Mutations at the interface between a nanobody and a ferredoxin

The target is a 4Fe-4S ferredoxin from Sutterellaceae, possibly one domain of the full protein.

Target sequence: MAMSITEACIGCGVCLPECPNGAIDTDDSGRYFIRFGLCTECLTVHERPRCLSLCPIPQCIEPSQRRTETKEDLLRKVHRIAIHRAFRALDSAEGN

Starting nanobody, numbered sequentially rather than by an antibody scheme: QVQLQESGGGLVQAGGSLRLSCAVSGSLSSNNLMGWYRQAPGKQREFVASIFSYGITFYRDSVKGRFTISRDNAKNTVYLQMNSLKPEDTAVYYCNAIPFLGYTTYNYNPYWGQGTQVTVSS

Co-folded model of the target and the binder:
Amino acid sequence: MAMSITEACIGCGVCLPECPNGAIDTDDSGRYFIRFGLCTECLTVHERPRCLSLCPIPQCIEPSQRRTETKEDLLRKVHRIAIHRAFRALDSAEGN
Amino acid sequence: QVQLQESGGGLVQAGGSLRLSCAVSGSLSSNNLMGWYRQAPGKQREFVASIFSYGITFYRDSVKGRFTISRDNAKNTVYLQMNSLKPEDTAVYYCNAIPFLGYTTYNYNPYWGQGTQVTVSS
């Protein structure tokens, strides 16, 4: 399951630069949220989700209730993100 | 600094086989993703196959069953065995490595090789 940000969030922003996938964003009202499609629970990078370890507010970061994701599902998500970003980096390097 | 060197390209008749190698010099993180992309003249570079450091593989649909990616961790080398080659497989093949670093939002910054030409004649 991807991580999610609850209403307990105080908006401190310390988690934003620490997400390896850039999954943490703000909505139009300035509220922090985690993009489900970009959250891999830090699989392949950290033992535990970095945002959960970093957040000073209890119960601010919790597993998402959108759907259960197996380790295989999370690995497919990692692979999809990695390919997309490798392809985008290539386009930039080739002098667009 | 990580450098990737491809080898094993060449000219082969349709139905033939080639084996590409990608040697890595320098250090990658222990968790990484290596793979092959290809670019035909006038087309964008496209994904071919990839392998995680722990062995799980992914393939472009059009090469499944014909191409096999593998790695030799002792030699720090990744291979692409290409069987049943078709003229549409003609391209420059690029090796790619993506380290999974734990401390930056740029975790997916890839390293690229310079490419090796594969030409499949009919």

All structures and effects described here are computed predictions, plausible but untested by experiment.

The first mutant of the nanobody has tryptophan in place of Phe58 and methionine in place of Ile98. In the starting design, which serves as the template, Phe58 in CDR2 rests against the target's Arg76 and His79, and Ile98 in CDR3 against its Ala82. Predicted affinity decreases. The model cannot place the mutant reliably; the larger ring or the longer chain may fit poorly against this helix.

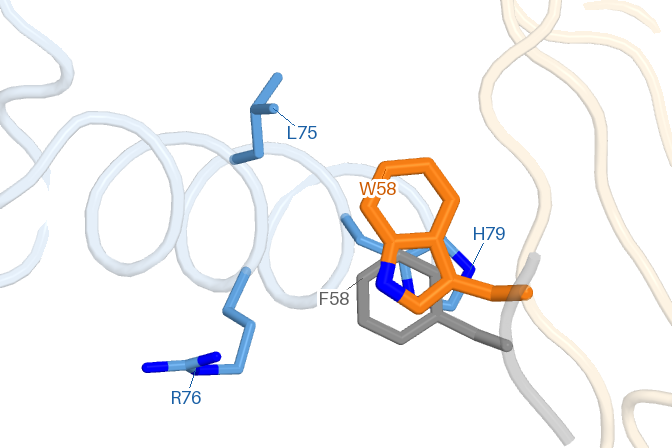
Tryptophan in place of Phe58 near target Leu75, Arg76 and His79, with the old side chain gray, the new one orange and target residues blue. These views use one predicted model apiece and draw its polar contacts as dashes; the description keeps to bonds found in a majority of the models.

Leucine in place of Phe58 alters the same contact with the target's Arg76 and His79. This mutant underperforms in silico, and its position on the target is uncertain. Leucine is hydrophobic but lacks a flat aromatic face, which probably suits the planar groups of arginine and histidine better.

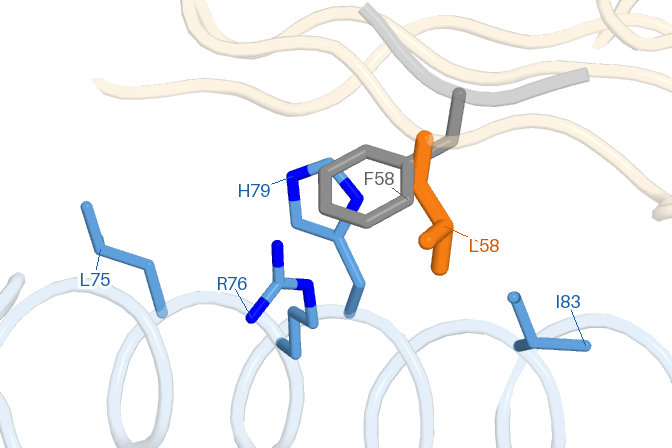
Leucine in place of Phe58, with target Leu75, Arg76, His79 and Ile83.

Two CDR3 mutations put methionine in place of Asn96, which grazes the target's Ala86, and asparagine in place of Gly102, whose backbone hydrogen-bonds to its His46. The result is a decrease in predicted affinity. No dependable complex emerges, and the cause could lie at either position.

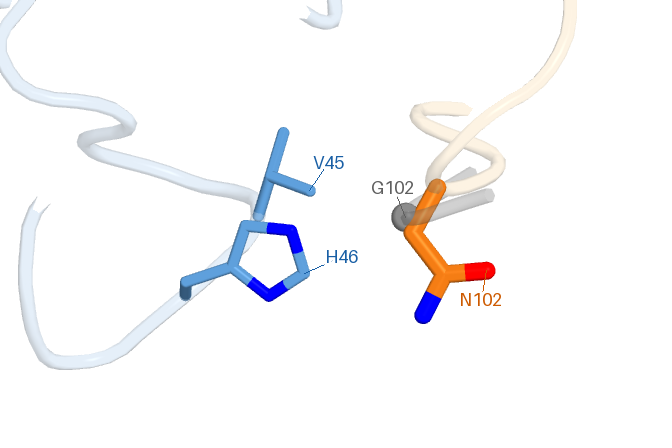
Asparagine in place of Gly102, with target Val45 and His46.

Another mutant has methionine in place of Phe52, tryptophan in place of Phe58 and glycine in place of Phe100. On the target, Phe52 touches Val78 and His79, Phe58 touches Arg76 and His79, and Phe100 touches Thr44 and Val78. The combination underperforms in silico. Its binding mode is unresolved, perhaps because both rings that cover Val78 are gone.

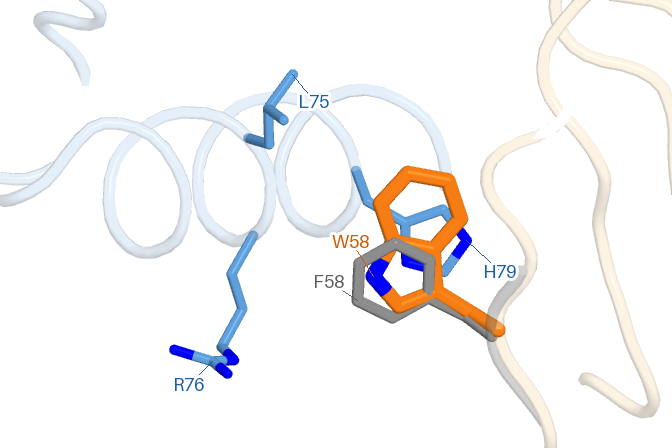
Tryptophan in place of Phe58, with target Leu75, Arg76 and His79.

Glycine in place of Ser50 comes with alanine in place of Gly102 and phenylalanine in place of Pro110. Ser50 in CDR2 and the backbone of Gly102 hydrogen-bond to the target's His79 and His46 respectively, while Pro110 in CDR3 lies against its Ala86 and Ala89. Predicted affinity decreases, and no trustworthy placement is found. Loss of the serine hydroxyl and of proline's rigidity are both possible causes.

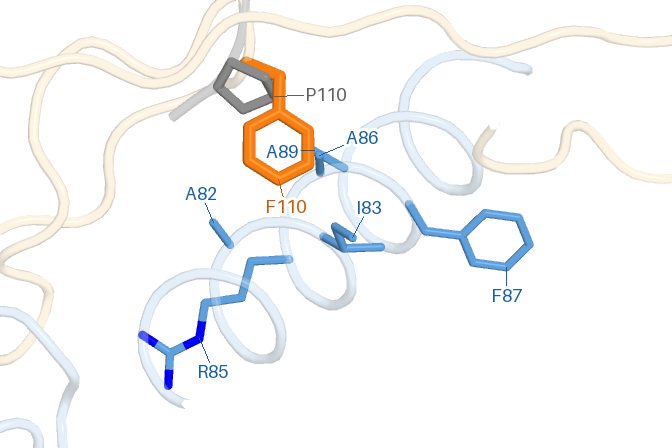
Phenylalanine in place of Pro110, overlaid on the template's pose, with target Ala82, Ile83, Arg85, Ala86, Phe87 and Ala89.

Tyrosine in place of Ile56 and tyrosine in place of Thr104 change two lightly engaged residues: Ile56 in CDR2 brushes the target's Leu75, and Thr104 in CDR3 its Cys19 and Pro20. The mutant outperforms the starting design in silico and becomes the template. Tyr56 lies against the target's Leu75 and Glu72 and hydrogen-bonds to the latter, while Tyr104 skims Pro17, Cys19 and Pro20. The larger rings may extend the edges of the interface, but their contributions cannot be separated.

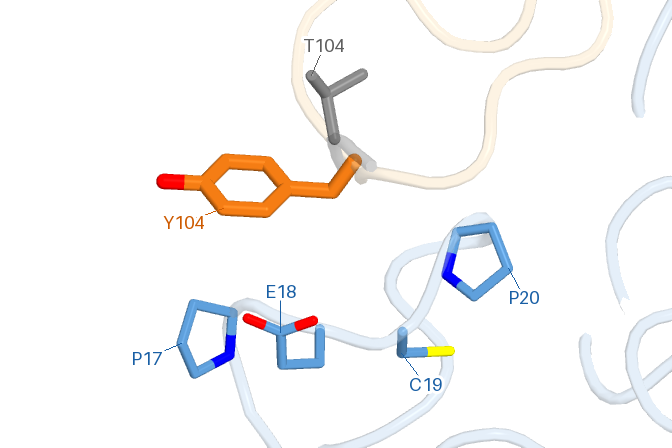
Tyrosine in place of Thr104, with target Pro17, Glu18, Cys19 and Pro20.

The next mutant has histidine in place of Phe52, arginine in place of Tyr56 and leucine in place of Phe100. In the template, the two phenylalanines share the target's Thr44 and Val78, Phe52 also reaches Leu75, and Tyr56 engages Glu72 and Leu75. Predicted affinity decreases sharply. The model finds no convincing arrangement, plausibly because polar or smaller side chains cover this largely nonpolar patch poorly.

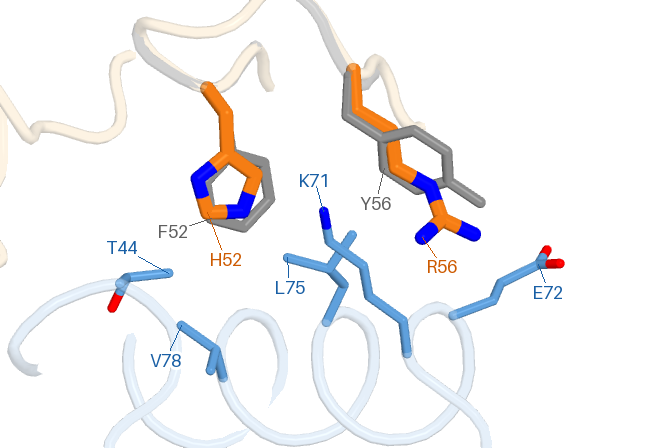
Histidine in place of Phe52 and arginine in place of Tyr56, overlaid on the template's pose, with target Thr44, Lys71, Glu72, Leu75 and Val78.

Phenylalanine in place of Tyr54 removes the hydroxyl from a CDR2 ring that contacts the target's Leu75. Predicted affinity increases, and this mutant becomes the template. Phe54 keeps Leu75 and also reaches the target's Thr44. The hydroxyl had no evident hydrogen-bond partner on the target, so the ring probably settles more easily without it.

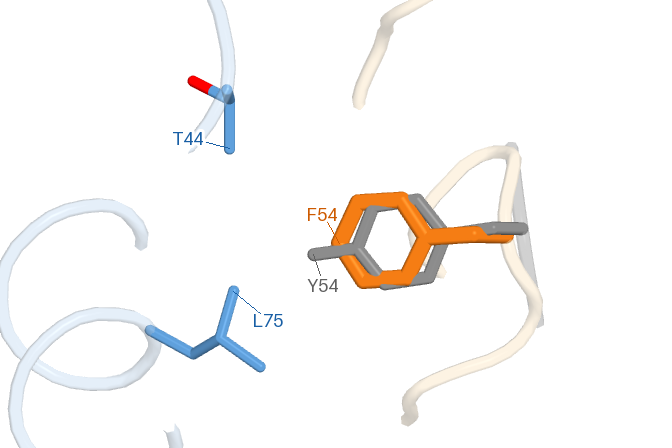
Phenylalanine in place of Tyr54, with target Thr44 and Leu75.

Histidine in place of Tyr56 changes the ring that touches the target's Leu75 and hydrogen-bonds to its Glu72. Predicted affinity is essentially unchanged, so the template stays. His56 retains the hydrogen bond and the Leu75 contact, though it no longer lies against Glu72, and the binder's Phe58 now meets Leu75 too. This position appears tolerant.

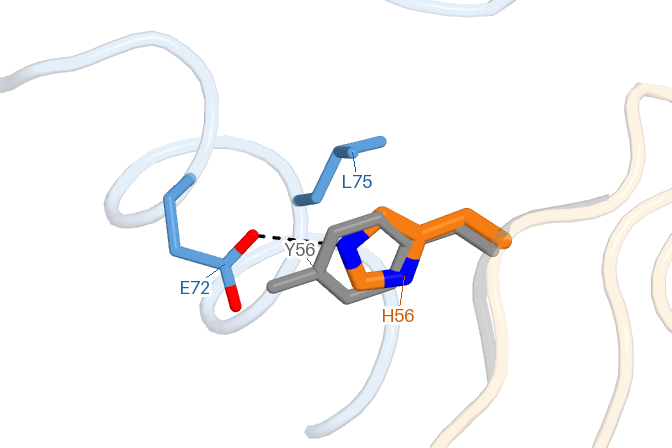
Histidine in place of Tyr56, with target Glu72 and Leu75.

With isoleucine in place of Phe52, a branched chain replaces the ring lying on the target's Leu75 and Val78. The mutant underperforms in silico. Ile52 only grazes Leu75, and the binder's Tyr108 loses the target's Asn21 and Ile81. Although Phe58 gains Leu75 and Tyr104 forms a backbone hydrogen bond with the target's Pro20, these apparently do not compensate. The ring's reach seems to help seat the whole binder.

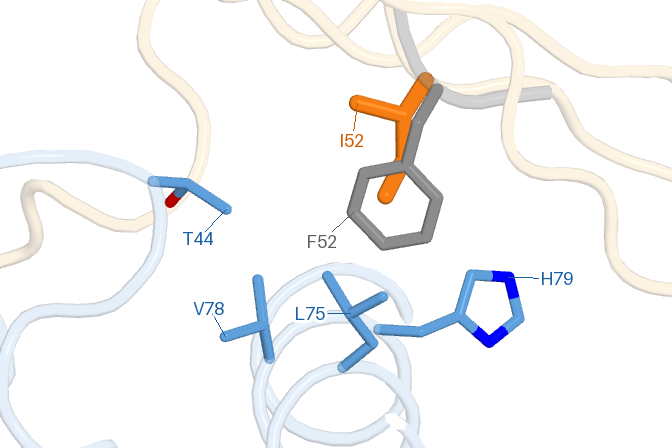
Isoleucine in place of Phe52, with target Thr44, Leu75, Val78 and His79.

Alanine in place of Ser50 deletes the hydroxyl that hydrogen-bonds to the target's His79. Here predicted affinity decreases. The nanobody adopts a different orientation, with Ala50 faintly touching the target's Leu90. Because hydrogen bonds are directional, this one likely helps fix the binder's register along the helix.

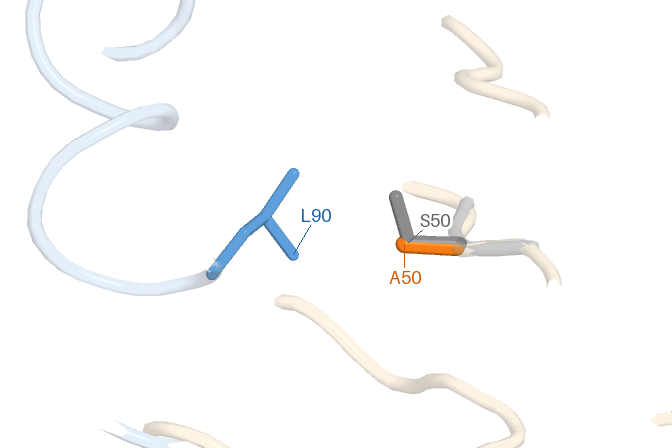
Alanine in place of Ser50, with the template overlaid on the new pose and target Leu90 shown.

Glutamate in place of Phe58 is paired with valine in place of Ile98, altering the contacts with the target's Arg76 and His79 and with its Ala82, respectively. The mutant underperforms in silico by a wide margin. Glu58 keeps His79 but forms no salt bridge with Arg76, and Val98 has no steady partner. The binder's Trp112 gains the target's Leu90, but Tyr104 and Asn107 lose their hold on the target loop from Pro20 to Gly22. Both the missing ring and the shorter chain may contribute.

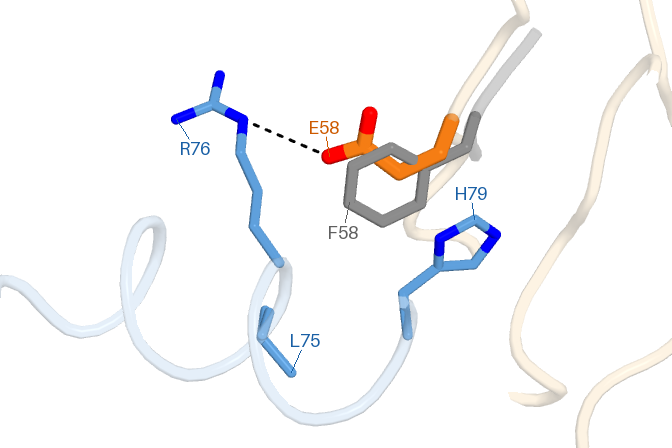
Glutamate in place of Phe58, with target Leu75, Arg76 and His79.

A further mutant has isoleucine in place of Tyr56, tyrosine in place of Phe58 and tyrosine in place of Leu101. On the target, Tyr56 engages Glu72 and Leu75, Phe58 meets Arg76 and His79, and Leu101 of CDR3 brushes Pro20 and Val45. Predicted affinity increases, and all three mutations enter the template. The restored Ile56 only skims Leu75, both new tyrosines keep their predecessors' contacts, and the binder's Asn107 gains a hydrogen bond to the target's Asn21. These contacts do not clearly explain the gain, but the bond to Glu72 appears dispensable.

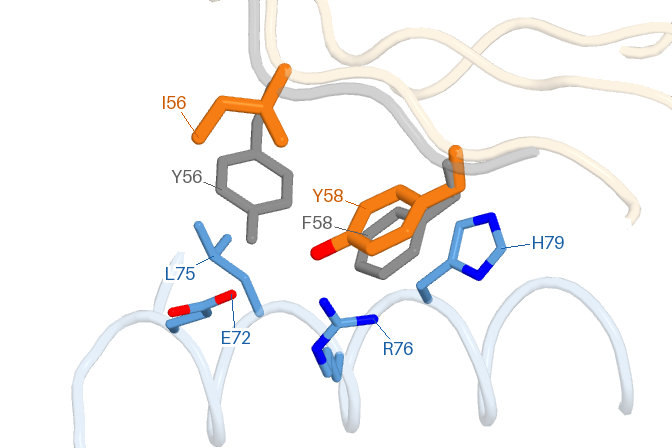
Tyrosine in place of Phe58 and isoleucine in place of Tyr56, with target Glu72, Leu75, Arg76 and His79.

Leucine in place of Asn96 changes a residue in marginal contact with the target's Ala86. This mutant outperforms the template in silico and replaces it. Leu96 and Ile98 now both rest on Ala86, while Trp112 leaves it. In the framework, Tyr37 meets the target's Leu90 and Arg45 forms a salt bridge with its Asp91. A branched nonpolar chain probably matches alanine's methyl group better than an amide does, drawing the framework toward the helix.

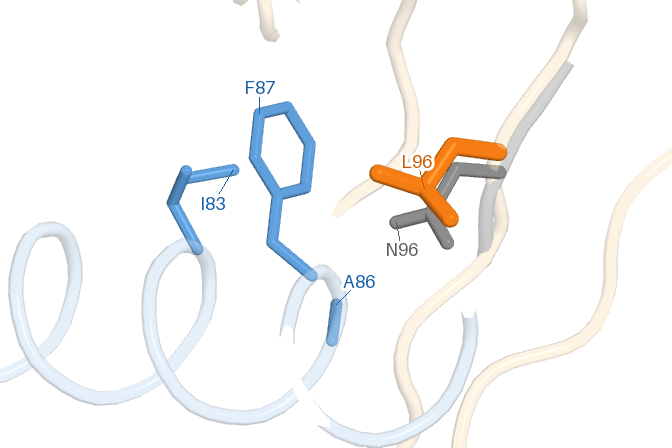
Leucine in place of Asn96, with target Ile83, Ala86 and Phe87.

Lysine in place of Gly102 adds a long, charged side chain where the template lightly touches the target's Glu18, Pro20, Val45 and His46. The two perform about equally in silico, and the template is retained. Lys102 lies against His46 without forming a salt bridge to Glu18, suggesting room for a side chain but little reward.

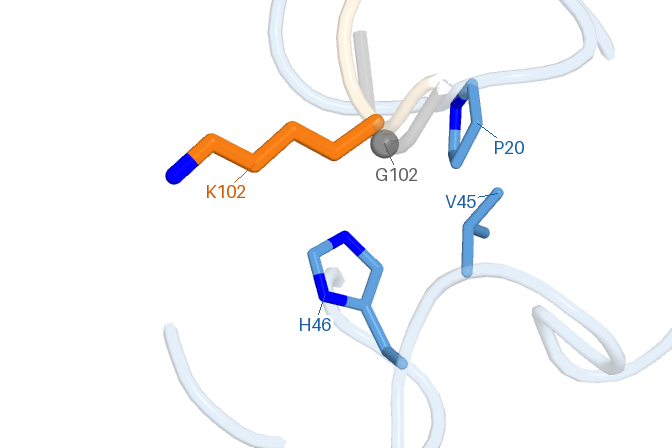
Lysine in place of Gly102, with target Pro20, Val45 and His46.

Asparagine in place of Gly102 is combined with phenylalanine in place of Pro110. The glycine makes the same light contacts, and the proline sits on the target's Ala86 and Ala89. Predicted affinity decreases. Asn102 brushes the target's Val45 and His46, Phe110 adds its Arg85, and Phe100 gains its Ala82. Meanwhile Tyr104 slides from the target's Asn21 and Gly22 to Pro17 and Glu18, and Asn107 loses its hydrogen bond to the Pro20 backbone. Either mutation may have displaced CDR3, at a cost the added contacts do not repay.

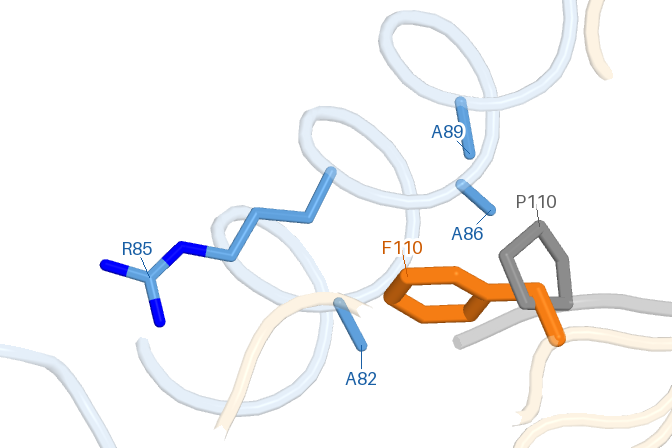
Phenylalanine in place of Pro110, with target Ala82, Arg85, Ala86 and Ala89.

The best design overall is the template that gained Leu96. It differs from the start by Phe54, Tyr58, Leu96, Tyr101 and Tyr104, far outperforms it in silico, and has a confidently modelled interface.

Final sequence: QVQLQESGGGLVQAGGSLRLSCAVSGSLSSNNLMGWYRQAPGKQREFVASIFSFGITYYRDSVKGRFTISRDNAKNTVYLQMNSLKPEDTAVYYCLAIPFYGYYTYNYNPYWGQGTQVTVSS

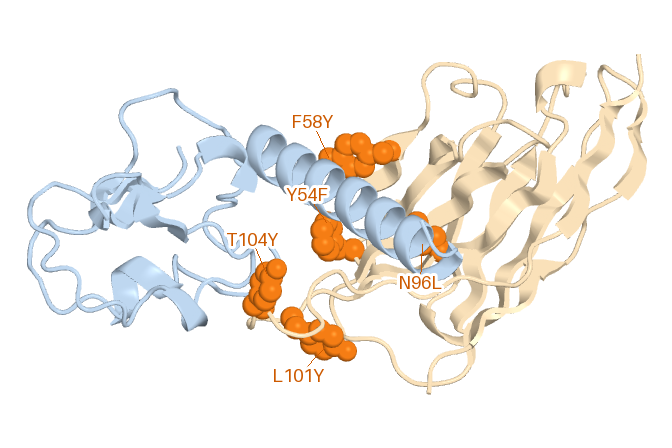
The final complex, with the target pale blue, the binder pale orange and side chains that differ from the start as orange spheres.

The predictions favor a binder that follows the target's helix from Leu75 to Glu94. At one end, phenylalanines at binder positions 52, 54 and 100 cover the target's Thr44, Leu75 and Val78. Position 58 suits phenylalanine or tyrosine against the target's Arg76 and His79, and Ser50 supplies a hydrogen bond to that histidine. Farther along, the target's Ala82, Ala86 and Ala89 are best met by the nonpolar Leu96, Ile98 and Pro110. The framework completes the contact, with Tyr37 and Trp112 on the target's Leu90 and Arg45 paired with its Asp91 and Glu94. Beside the helix, Tyr104, Asn107 and Tyr108 hold the target loop from Pro20 to Gly22.

Binder positions 56 and 102 allow some variation. The predictions argue against trading the ring at 52 or 58 for an aliphatic chain, removing the hydroxyl of Ser50 or keeping one at 54. Tryptophan or glutamate at 58 and phenylalanine at 110 also look unfavorable, though each appears only alongside other mutations.